# Side-chain swaps in a nanobody against a winged helix-turn-helix regulator

The nanobody covers a largely helical surface of a winged helix-turn-helix transcriptional regulator from Actinomycetes. The patch mixes aromatic, small nonpolar and charged side chains, and it extends onto a loop at the C-terminal end. All structures and binding effects here are computed, and none has been measured.

Target sequence: MTDLTPEPAAVPDLDLPTEAQVVVAVTTLALLADPTRLRVLWLLARGDREVSALSALTGASASATSQHLAKLRLAGLVSMRKDGRSHVYSARGAHVRALVDEALYYADHRVSGEPDHQ

Starting nanobody: QVQLVESGGALVQPGGSLRLSCAASGFDVSLYGMRWYRQAPGKEREWVAGMRSYDGGTSYEDSVKGRFTISRDDARNTVYLQMNSLKPEDTAVYYCNVFPLPRYWGQGTQVTVSS

Computed backbone of the complex, before any changes:
């Protein structure tokens, strides 16, 4: 005898990410939306490197590579330290590797036509 | 230079177990996606199992779930495939592979499941 009035649907009001979270996420994704910057981040997720190594490995000029690194550094995706006369770049935190690699796993599924896999 | 060397393949009876090894050199297995594939005679190579580069998460093709386990030993730079409850349809040459580098394939290791 408890059926008279149904409870309101138990679907809670949708909470959205904060404006600050969304702005940072969108900015981060926009920086990944460049083939050279994607490769630079992928390489830095696997080891610290100087501009010359990144330039050689990606095929971009040293000047273009430096400009990409400056953008990534300003956005907090990479950091730089001096080691003697060298400027050594690092991916900043484990999330950079996760973002880049997940994008590549997704792309591999689409390109290969194989089942979704890691 | 990147090199992958598979080993551990053998002839086993149905229901048996094997552990395959993939010794890697030229890169750190903990920083890359590591995968196992197999190729049966007359068939195309198919994905079997994988381990994610950033969290070590694993995934398996449906026919091997619960029977096969991918694992990694970072100190030895080696990836394993533990295969239990083996069936005749698991007969194939098994290859390991590193994602997303150009597809490096070694000689593979033969697994034969037969009475």
């Amino acid at each position: 005898m408890t059926d008279l009035t149904p409870e309101p649907a138990a679907v809670p009001d949708l909470d959205l990410p904060t404006e600050a979270q969304v702005v940072v996420a969108v900015t981060t994704l926009a920086l990944l939306a460049d083939p050279t910057r994607l490769r630079v981040l992928w390489l830095l997720a696997r080891g610290d490197r100087e501009v010359s190594a990144l330039s050689a490995l990606t095929g971009a000029s040293a000047s273009a590579t430096s400009q990409h690194l400056a953008k990534l550094r300003l956005a907090g995706l990479v950091s730089m330290r001096k080691d003697g006369r060298s400027h050594v770049y690092s991916a900043r935190g484990a999330h950079v590797r996760a973002l880049v690699d997940e994008a590549l796993y997704y792309a591999d599924h689409r390109v290969s036509g194989e089942p979704d896999h890691q | 230079q990147v090199q992958l060397v598979e080993s551990g393949g053998a002839l086993v009876q149905p229901g048996g177990s094997l552990r395959l090894s993939c010794a890697a050199s030229g890169f750190d297995v903990s920083l890359y996606g590591m995968r196992w594939y197999r190729q049966a005679p007359g068939k195309e190579r198919e994905w079997v199992a994988g381990m994610r580069s950033y969290d070590g998460g694993t995934s398996y093709e449906d026919s091997v779930k619960g029977r096969f386990t991918i694992s990694r030993d970072d100190a030895r730079n080696t990836v394993y495939l533990q295969m239990n409850s083996l069936k005749p349809e698991d007969t194939a040459v098994y290859y390991c592979n590193v994602f997303p580098l150009p597809r490096y394939w070694g000689q593979g290791t033969q697994v034969t499941v037969s009475s």

Residues are numbered sequentially along each chain, not by an antibody scheme. In the starting model, the binder's CDR1 meets target Trp42 and Arg46, and also reaches Asp108 and Gln118. CDR2 lies along the target helix from Ala98 to Tyr105 and touches Gln118. CDR3 covers target Trp42, Leu104, Tyr105 and Asp108, while framework Trp47 rests against target His117.

Every swap is in the binder. Each design is built on and compared with the reference, the best design so far, which at first is the starting nanobody.

## 1. Ser30 to Asp, Tyr54 to Thr, Phe99 to Leu

These swaps, one in each CDR, are predicted to be strongly deleterious. In the reference, Ser30 only grazes target Arg97, but Tyr54 lies across target Ala98, Asp101, Glu102 and Tyr105 and hydrogen-bonds to Glu102. Phe99 covers target Leu104, Tyr105 and Asp108. The new binder cannot be placed reliably. Losing the aromatic rings is a plausible cause, though no swap is isolated.

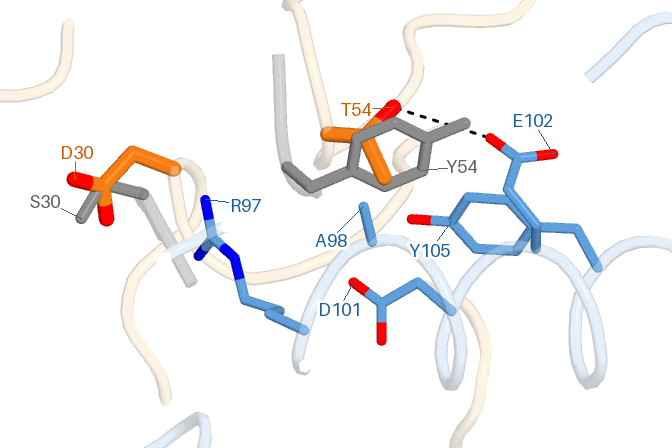
Tyr54 to Thr and Ser30 to Asp near target Arg97, Asp101, Glu102 and Tyr105, with old side chains gray, new ones orange and target residues blue. These views use one predicted model apiece and draw its polar contacts as dashes; the discussion ignores those that don't recur across predictions.

## 2. Gly57 to Ser, Ser59 to Gln, Leu101 to Phe

Predicted affinity rises with this combination, which becomes the reference. In CDR2, position 57 makes no lasting contact either way, and Gln59 leans against target Gln118 where serine made a hydrogen bond. In CDR3, Phe101 takes over leucine's contact with target Trp42. Binder Arg52 loses target Gln118, and binder Ser53 loses its hydrogen bonds to target Asp101 and Tyr105. The larger side chains may compensate by burying more surface, but the credit belongs to the group.

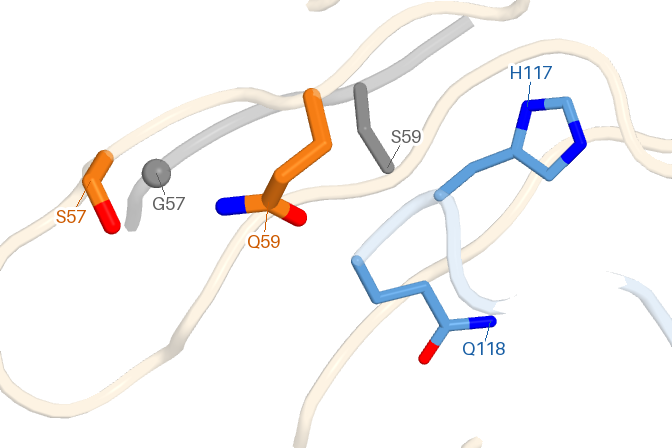
Ser59 to Gln and Gly57 to Ser, with target His117 and Gln118.

## 3. Ser53 to Pro, Tyr54 to Arg, Phe99 to Leu

This design is much less likely to bind, by the model, and has no dependable pose. In the reference, Ser53 brushes target Arg97 and Asp101, while Tyr54 and Phe99 rest on the helix spanning target Ala98 to Asp108. Proline may distort CDR2, and arginine, despite the acids nearby, lacks tyrosine's broad ring. As in design 1, both aromatics go together, so their contributions cannot be separated.

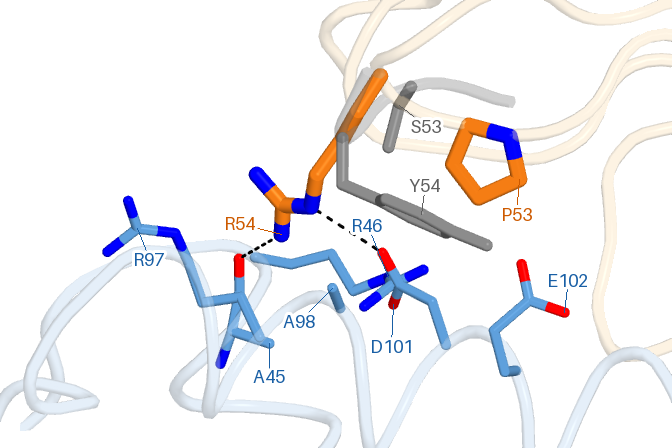
Tyr54 to Arg and Ser53 to Pro, with target Arg46, Arg97, Asp101 and Glu102.

## 4. Phe99 to Val, Phe101 to Glu

The two CDR3 swaps are computed to be unfavorable. Val99 keeps target Tyr105 and Asp108 but no longer reaches Leu104, and Glu101 gives up target Trp42. Elsewhere, the backbone of binder Gly33 hydrogen-bonds to target Tyr105, and binder Arg35 and Tyr37 meet target His117 and Glu114, respectively. These gains apparently do not repay the lost nonpolar contact.

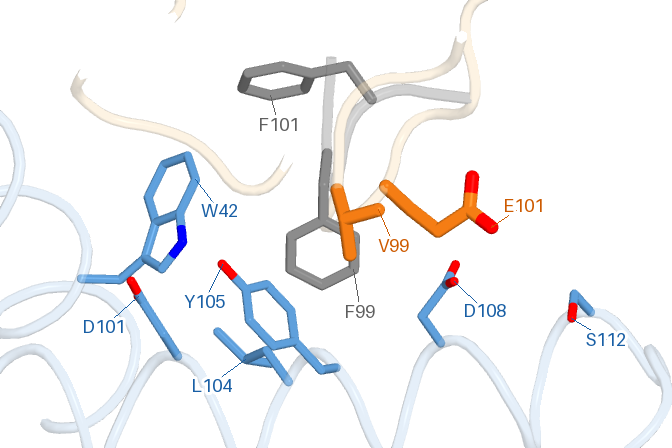
Phe99 to Val and Phe101 to Glu, with target Trp42, Leu104, Tyr105 and Asp108.

## 5. Tyr32 to Gln, Gln59 to Ala

Together, these swaps are predicted to weaken binding. Tyr32 in CDR1 lies against target Trp42 and Arg46, whereas glutamine keeps Trp42 and hydrogen-bonds to Arg46. Ala59 still touches target Gln118, and binder Ser53 regains its hydrogen bond to target Asp101. Both new side chains are smaller, so the added bonds may be outweighed by lost surface at either site.

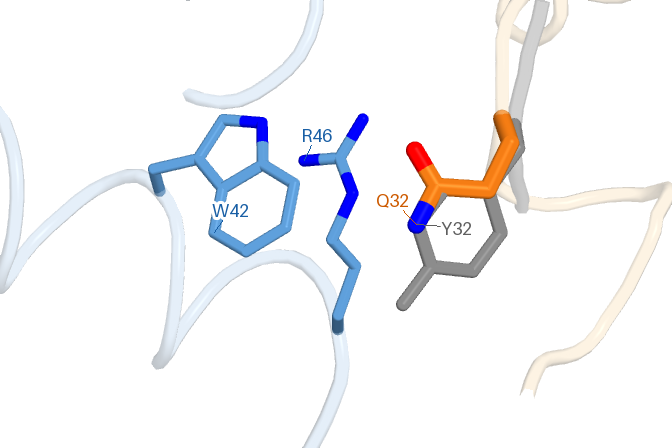
Tyr32 to Gln, with target Trp42 and Arg46.

## 6. Gly33 to Ile, Pro100 to Gly

Predicted affinity rises sharply, and this pair is carried forward in the reference. Gly33 in CDR1 hardly reaches target Tyr105, whereas isoleucine sets a branched hydrocarbon against it. In CDR3, Gly100 keeps only a trace of proline's contact with target Trp42.

The surroundings adjust as well. Binder Arg35 settles against target Tyr105 and binder Ser53 hydrogen-bonds to target Arg97, while binder Tyr54 leaves target Asp101 and binder Phe101 leaves target Trp42. Fuller burial of target Tyr105 is an attractive explanation, but a more flexible CDR3 could also contribute.

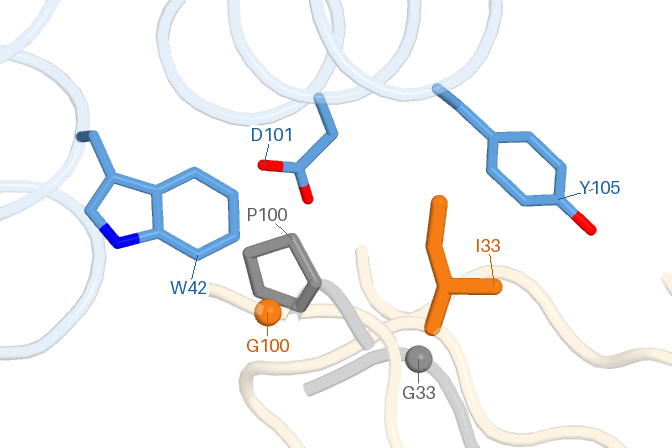
Gly33 to Ile and Pro100 to Gly, with target Trp42, Asp101 and Tyr105.

## 7. Phe99 to Tyr

This single CDR3 swap is predicted to be highly deleterious. Phe99 now sits among target Trp42, Leu104, Tyr105 and Asp108, and with tyrosine the model finds no convincing complex. The only addition is a hydroxyl, which suggests that the site has no room for it or cannot satisfy it once buried.

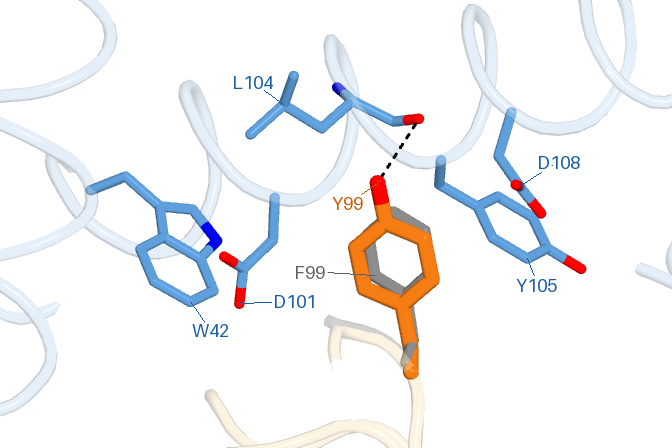
Phe99 to Tyr, with target Trp42, Leu104, Tyr105 and Asp108.

## 8. Gln59 to Ser

Restoring the starting serine in CDR2 lowers predicted affinity. Both side chains touch target Gln118, and serine adds a hydrogen bond to its backbone. Binder Ser53 also gains one to target Asp101. The contacts alone do not explain the decline, although glutamine's longer side chain may fit the target's loop better.

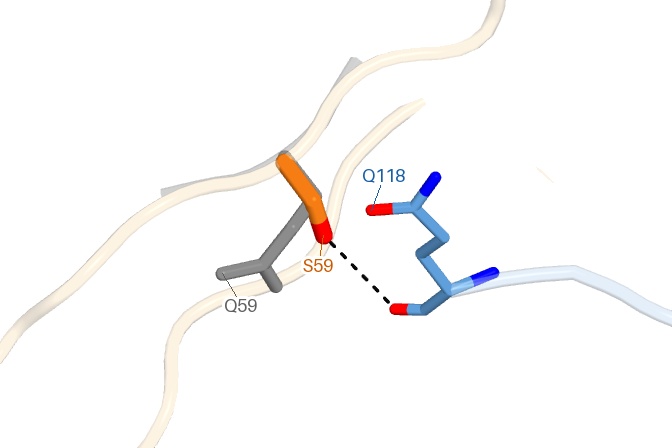
Gln59 to Ser, with target Gln118.

## 9. Ser53 to Asp, Gln59 to Arg

The two CDR2 swaps are computed to be very unfavorable. Asp53 replaces serine's hydrogen bond to target Arg97 with salt bridges to target Arg46 and Arg97, but it also comes close to the like charge of target Asp101. Arg59 loses target Gln118, while binder Tyr54 regains target Asp101. Repulsion, the cost of stripping water from a carboxylate, or the lost loop contact could each outweigh the salt bridges.

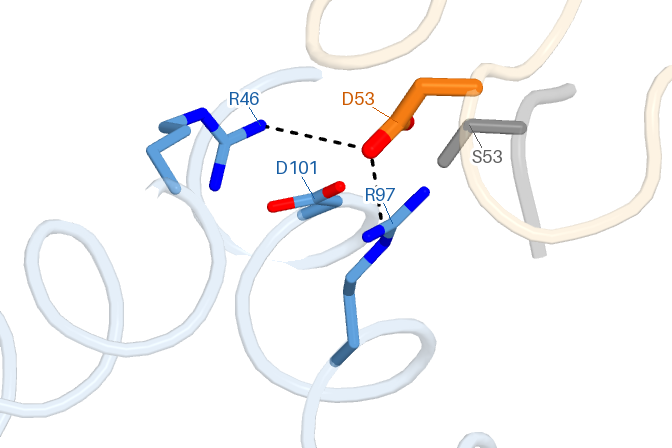
Ser53 to Asp, with target Arg46, Arg97 and Asp101.

## 10. Ser30 to Lys, Phe101 to Tyr

Predicted affinity falls steeply with this pair. In CDR1, Lys30 loses serine's faint contact with target Arg97. In CDR3, neither phenylalanine nor tyrosine at 101 holds a consistent contact. Lysine may be unwelcome near the target's arginines, but the contacts do not account for so large an effect.

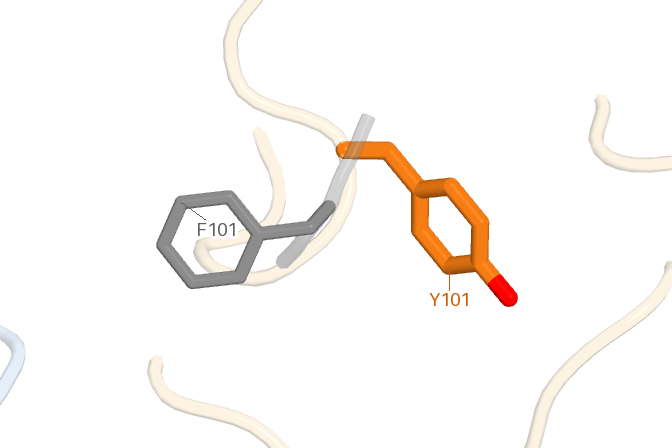
Phe101 to Tyr, with the old binder laid onto the new pose and no target residue close enough to be drawn.

## 11. Arg35 to Met, Ser53 to Asn

With these swaps the nanobody is far less likely to bind, by the model. In the reference, Arg35 in CDR1 both lies against target Tyr105 and hydrogen-bonds to it, and Ser53 in CDR2 bonds to target Arg97. Methionine lacks arginine's charge and hydrogen-bond donors, and asparagine is bulkier than serine. The resulting pose is too uncertain to show which matters.

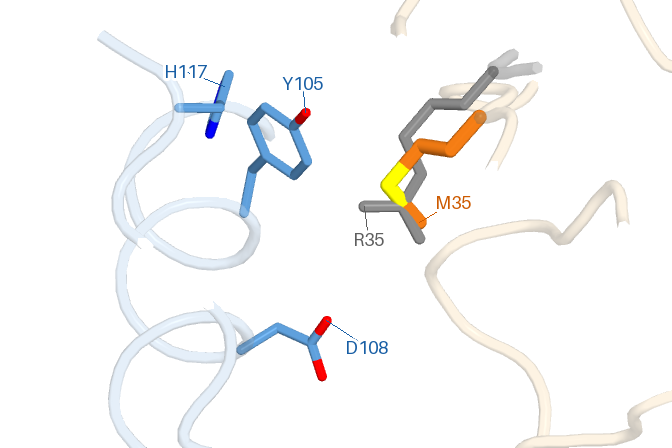
Arg35 to Met, with target Tyr105, Asp108 and His117.

## 12. Phe99 to Gln, Gly100 to Ser

These neighboring CDR3 swaps are predicted to weaken binding greatly. Gln99 keeps target Tyr105 and hydrogen-bonds to target Asp108, but abandons Trp42 and Leu104. Ser100, like glycine, only skims target Trp42. Binder Arg35, Ser53 and Phe101 pick up target His117, Asp101 and Trp42, respectively, while binder Trp47 loses target Gln118. A polar amide is probably a poor substitute for a ring in this largely nonpolar site, though the serine may share the cost.

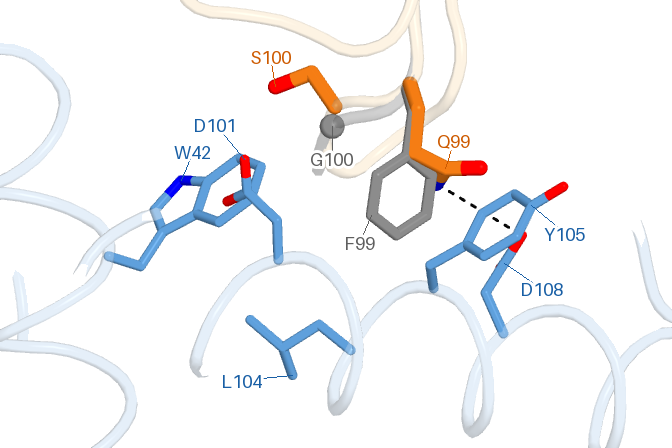
Phe99 to Gln and Gly100 to Ser, with target Trp42, Leu104, Tyr105 and Asp108.

## 13. Phe101 to Leu

Returning this CDR3 position to leucine is computed to be unfavorable. Neither side chain stays in contact with the target, so direct contacts offer no explanation. Phenylalanine may help shape the loop or make passing contacts.

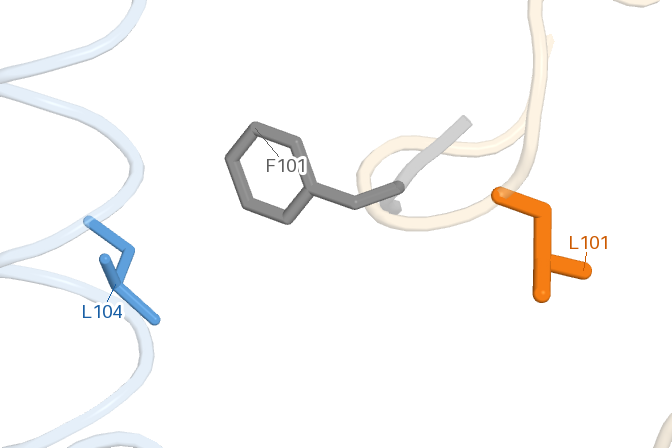
Phe101 to Leu, with target Leu104.

## 14. Tyr32 to Thr

A large fall in predicted affinity follows this CDR1 swap, and the binder's placement becomes unreliable. Tyrosine spans target Trp42 and Arg46, where a ring can offer both aromatic and cation–π interactions. Short, branched threonine probably cannot cover the same surface.

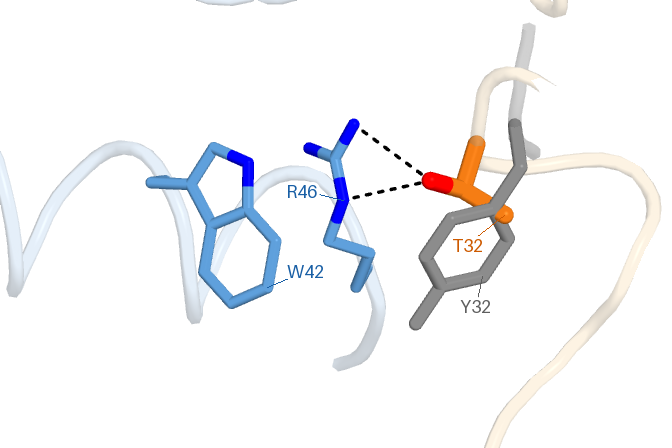
Tyr32 to Thr, with target Trp42 and Arg46.

## 15. Arg103 to Ser

This CDR3 swap is predicted to be beneficial, and the design becomes the reference. Arg103 forms a salt bridge with target Asp108, whereas serine makes no persistent contact. Meanwhile, binder Phe101 returns to target Trp42. An exposed salt bridge can be worth little in water, and removing the long side chain may let CDR3 settle closer to the target's nonpolar surface.

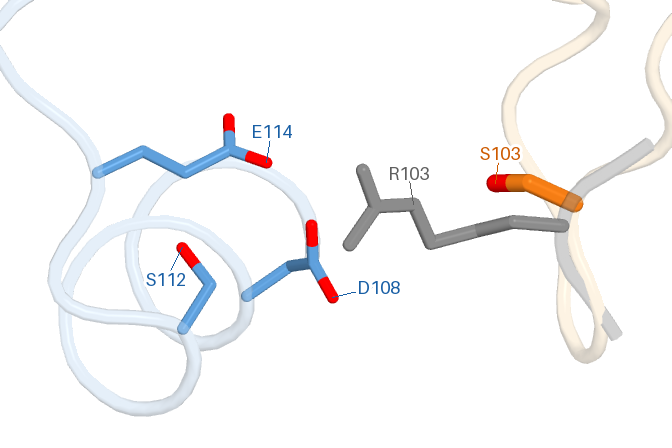
Arg103 to Ser, with target Asp108, Ser112 and Glu114.

## 16. Phe101 to Pro

Proline at this CDR3 position is predicted to be strongly deleterious. Phe101 now touches target Trp42 and Leu104, and proline retains only Trp42. Binder Phe99 also loses target Trp42, although binder Tyr37 gains target Glu114. The smaller ring and constrained backbone probably disturb the fit of the whole loop.

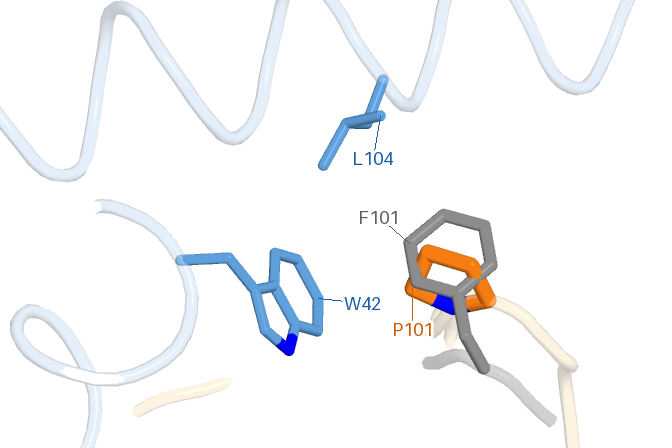
Phe101 to Pro, with target Trp42 and Leu104.

## 17. Tyr32 to Arg

The model makes this CDR1 variant much less likely to bind. Arg32 still touches target Arg46, but brings positive charges together and loses tyrosine's contact with target Trp42. New contacts from binder Tyr54 to target Arg97 and from binder Phe101 to target Asp108 do not compensate. Since neutral threonine also fares badly, the missing ring probably matters in addition to any repulsion.

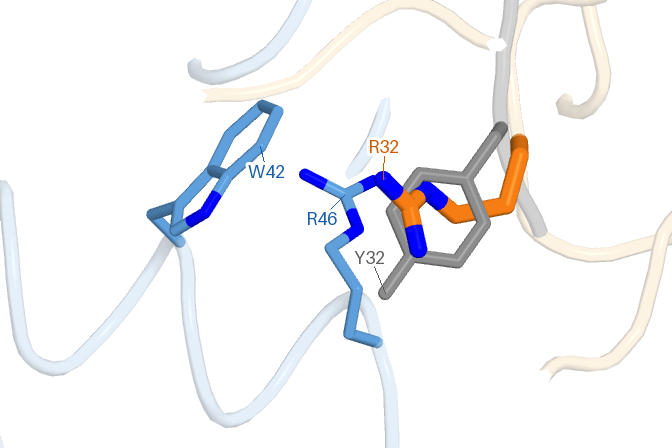
Tyr32 to Arg, with target Trp42 and Arg46.

## 18. Tyr32 to Arg, Tyr54 to His, Gly100 to His

The combination is computed to be highly unfavorable. Arg32 again loses target Trp42 and sits near the like charge of target Arg46. In CDR2, His54 touches target Ala94 and Ala98 but gives up tyrosine's contact and hydrogen bond with Glu102. In CDR3, His100 loses glycine's marginal contact with target Trp42. Arg32 alone carries a large predicted penalty, so the histidines' own effects remain unclear.

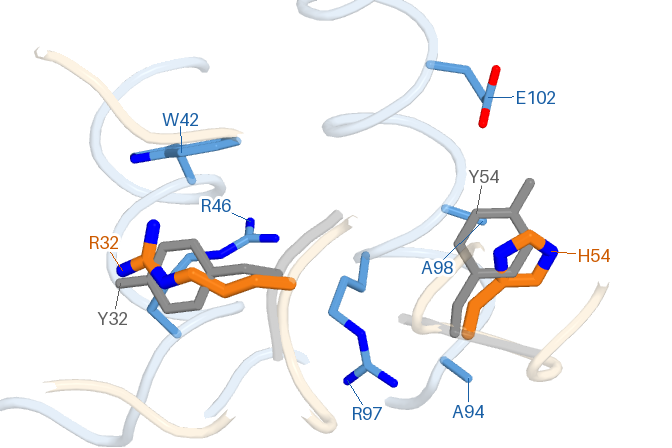
Tyr54 to His and Tyr32 to Arg, with target Trp42, Arg46, Ala94, Ala98 and Glu102.

## What this target wants from a binder

Design 15 is the best overall, with a confidently modelled interface and predicted binding far stronger than at the start. It carries Gly33 to Ile, Gly57 to Ser, Ser59 to Gln, Pro100 to Gly, Leu101 to Phe and Arg103 to Ser.

Final nanobody: QVQLVESGGALVQPGGSLRLSCAASGFDVSLYIMRWYRQAPGKEREWVAGMRSYDGSTQYEDSVKGRFTISRDDARNTVYLQMNSLKPEDTAVYYCNVFGFPSYWGQGTQVTVSS

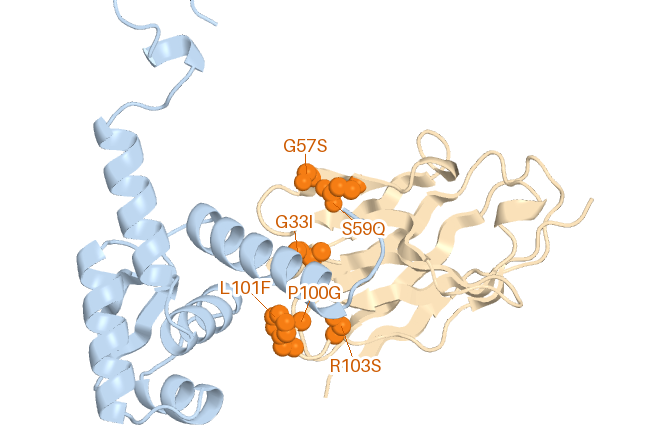
The whole final complex, with the target pale blue, the binder pale orange and side chains that differ from the start as orange spheres.

The predictions favor aromatic and nonpolar cover over target Trp42, Leu104 and Tyr105. Binder position 99 is best served by phenylalanine, with even tyrosine disfavored. Phenylalanine also beats leucine and proline at 101, and tyrosine at 32 suits target Trp42 and Arg46, beside a backbone hydrogen bond from binder Leu31 to Arg46. Binder Ile33 and Arg35 cover target Tyr105, although the predicted gain from Ile33 is shared with Gly100.

In CDR2, the favored arrangement has a small, neutral Ser53 bonded to target Arg97, and Tyr54 lying over target Ala98 and bonded to Glu102. Designs replacing either are all predicted to be worse, though each carries other swaps. Binder Arg52 forms a salt bridge with target Glu102 and also reaches Tyr105 and Gln118. At the target's terminal loop, binder Trp47 covers His117 and Gln118, and glutamine is preferred to serine at binder position 59. At binder position 103, serine is preferred to arginine.

The predictions argue against positive charge at binder position 32, proline at 101, and trading interface rings for smaller or more polar side chains. On this surface, an extra hydrogen bond or salt bridge is an unreliable guide to better predicted binding, especially when close nonpolar contact is lost in exchange.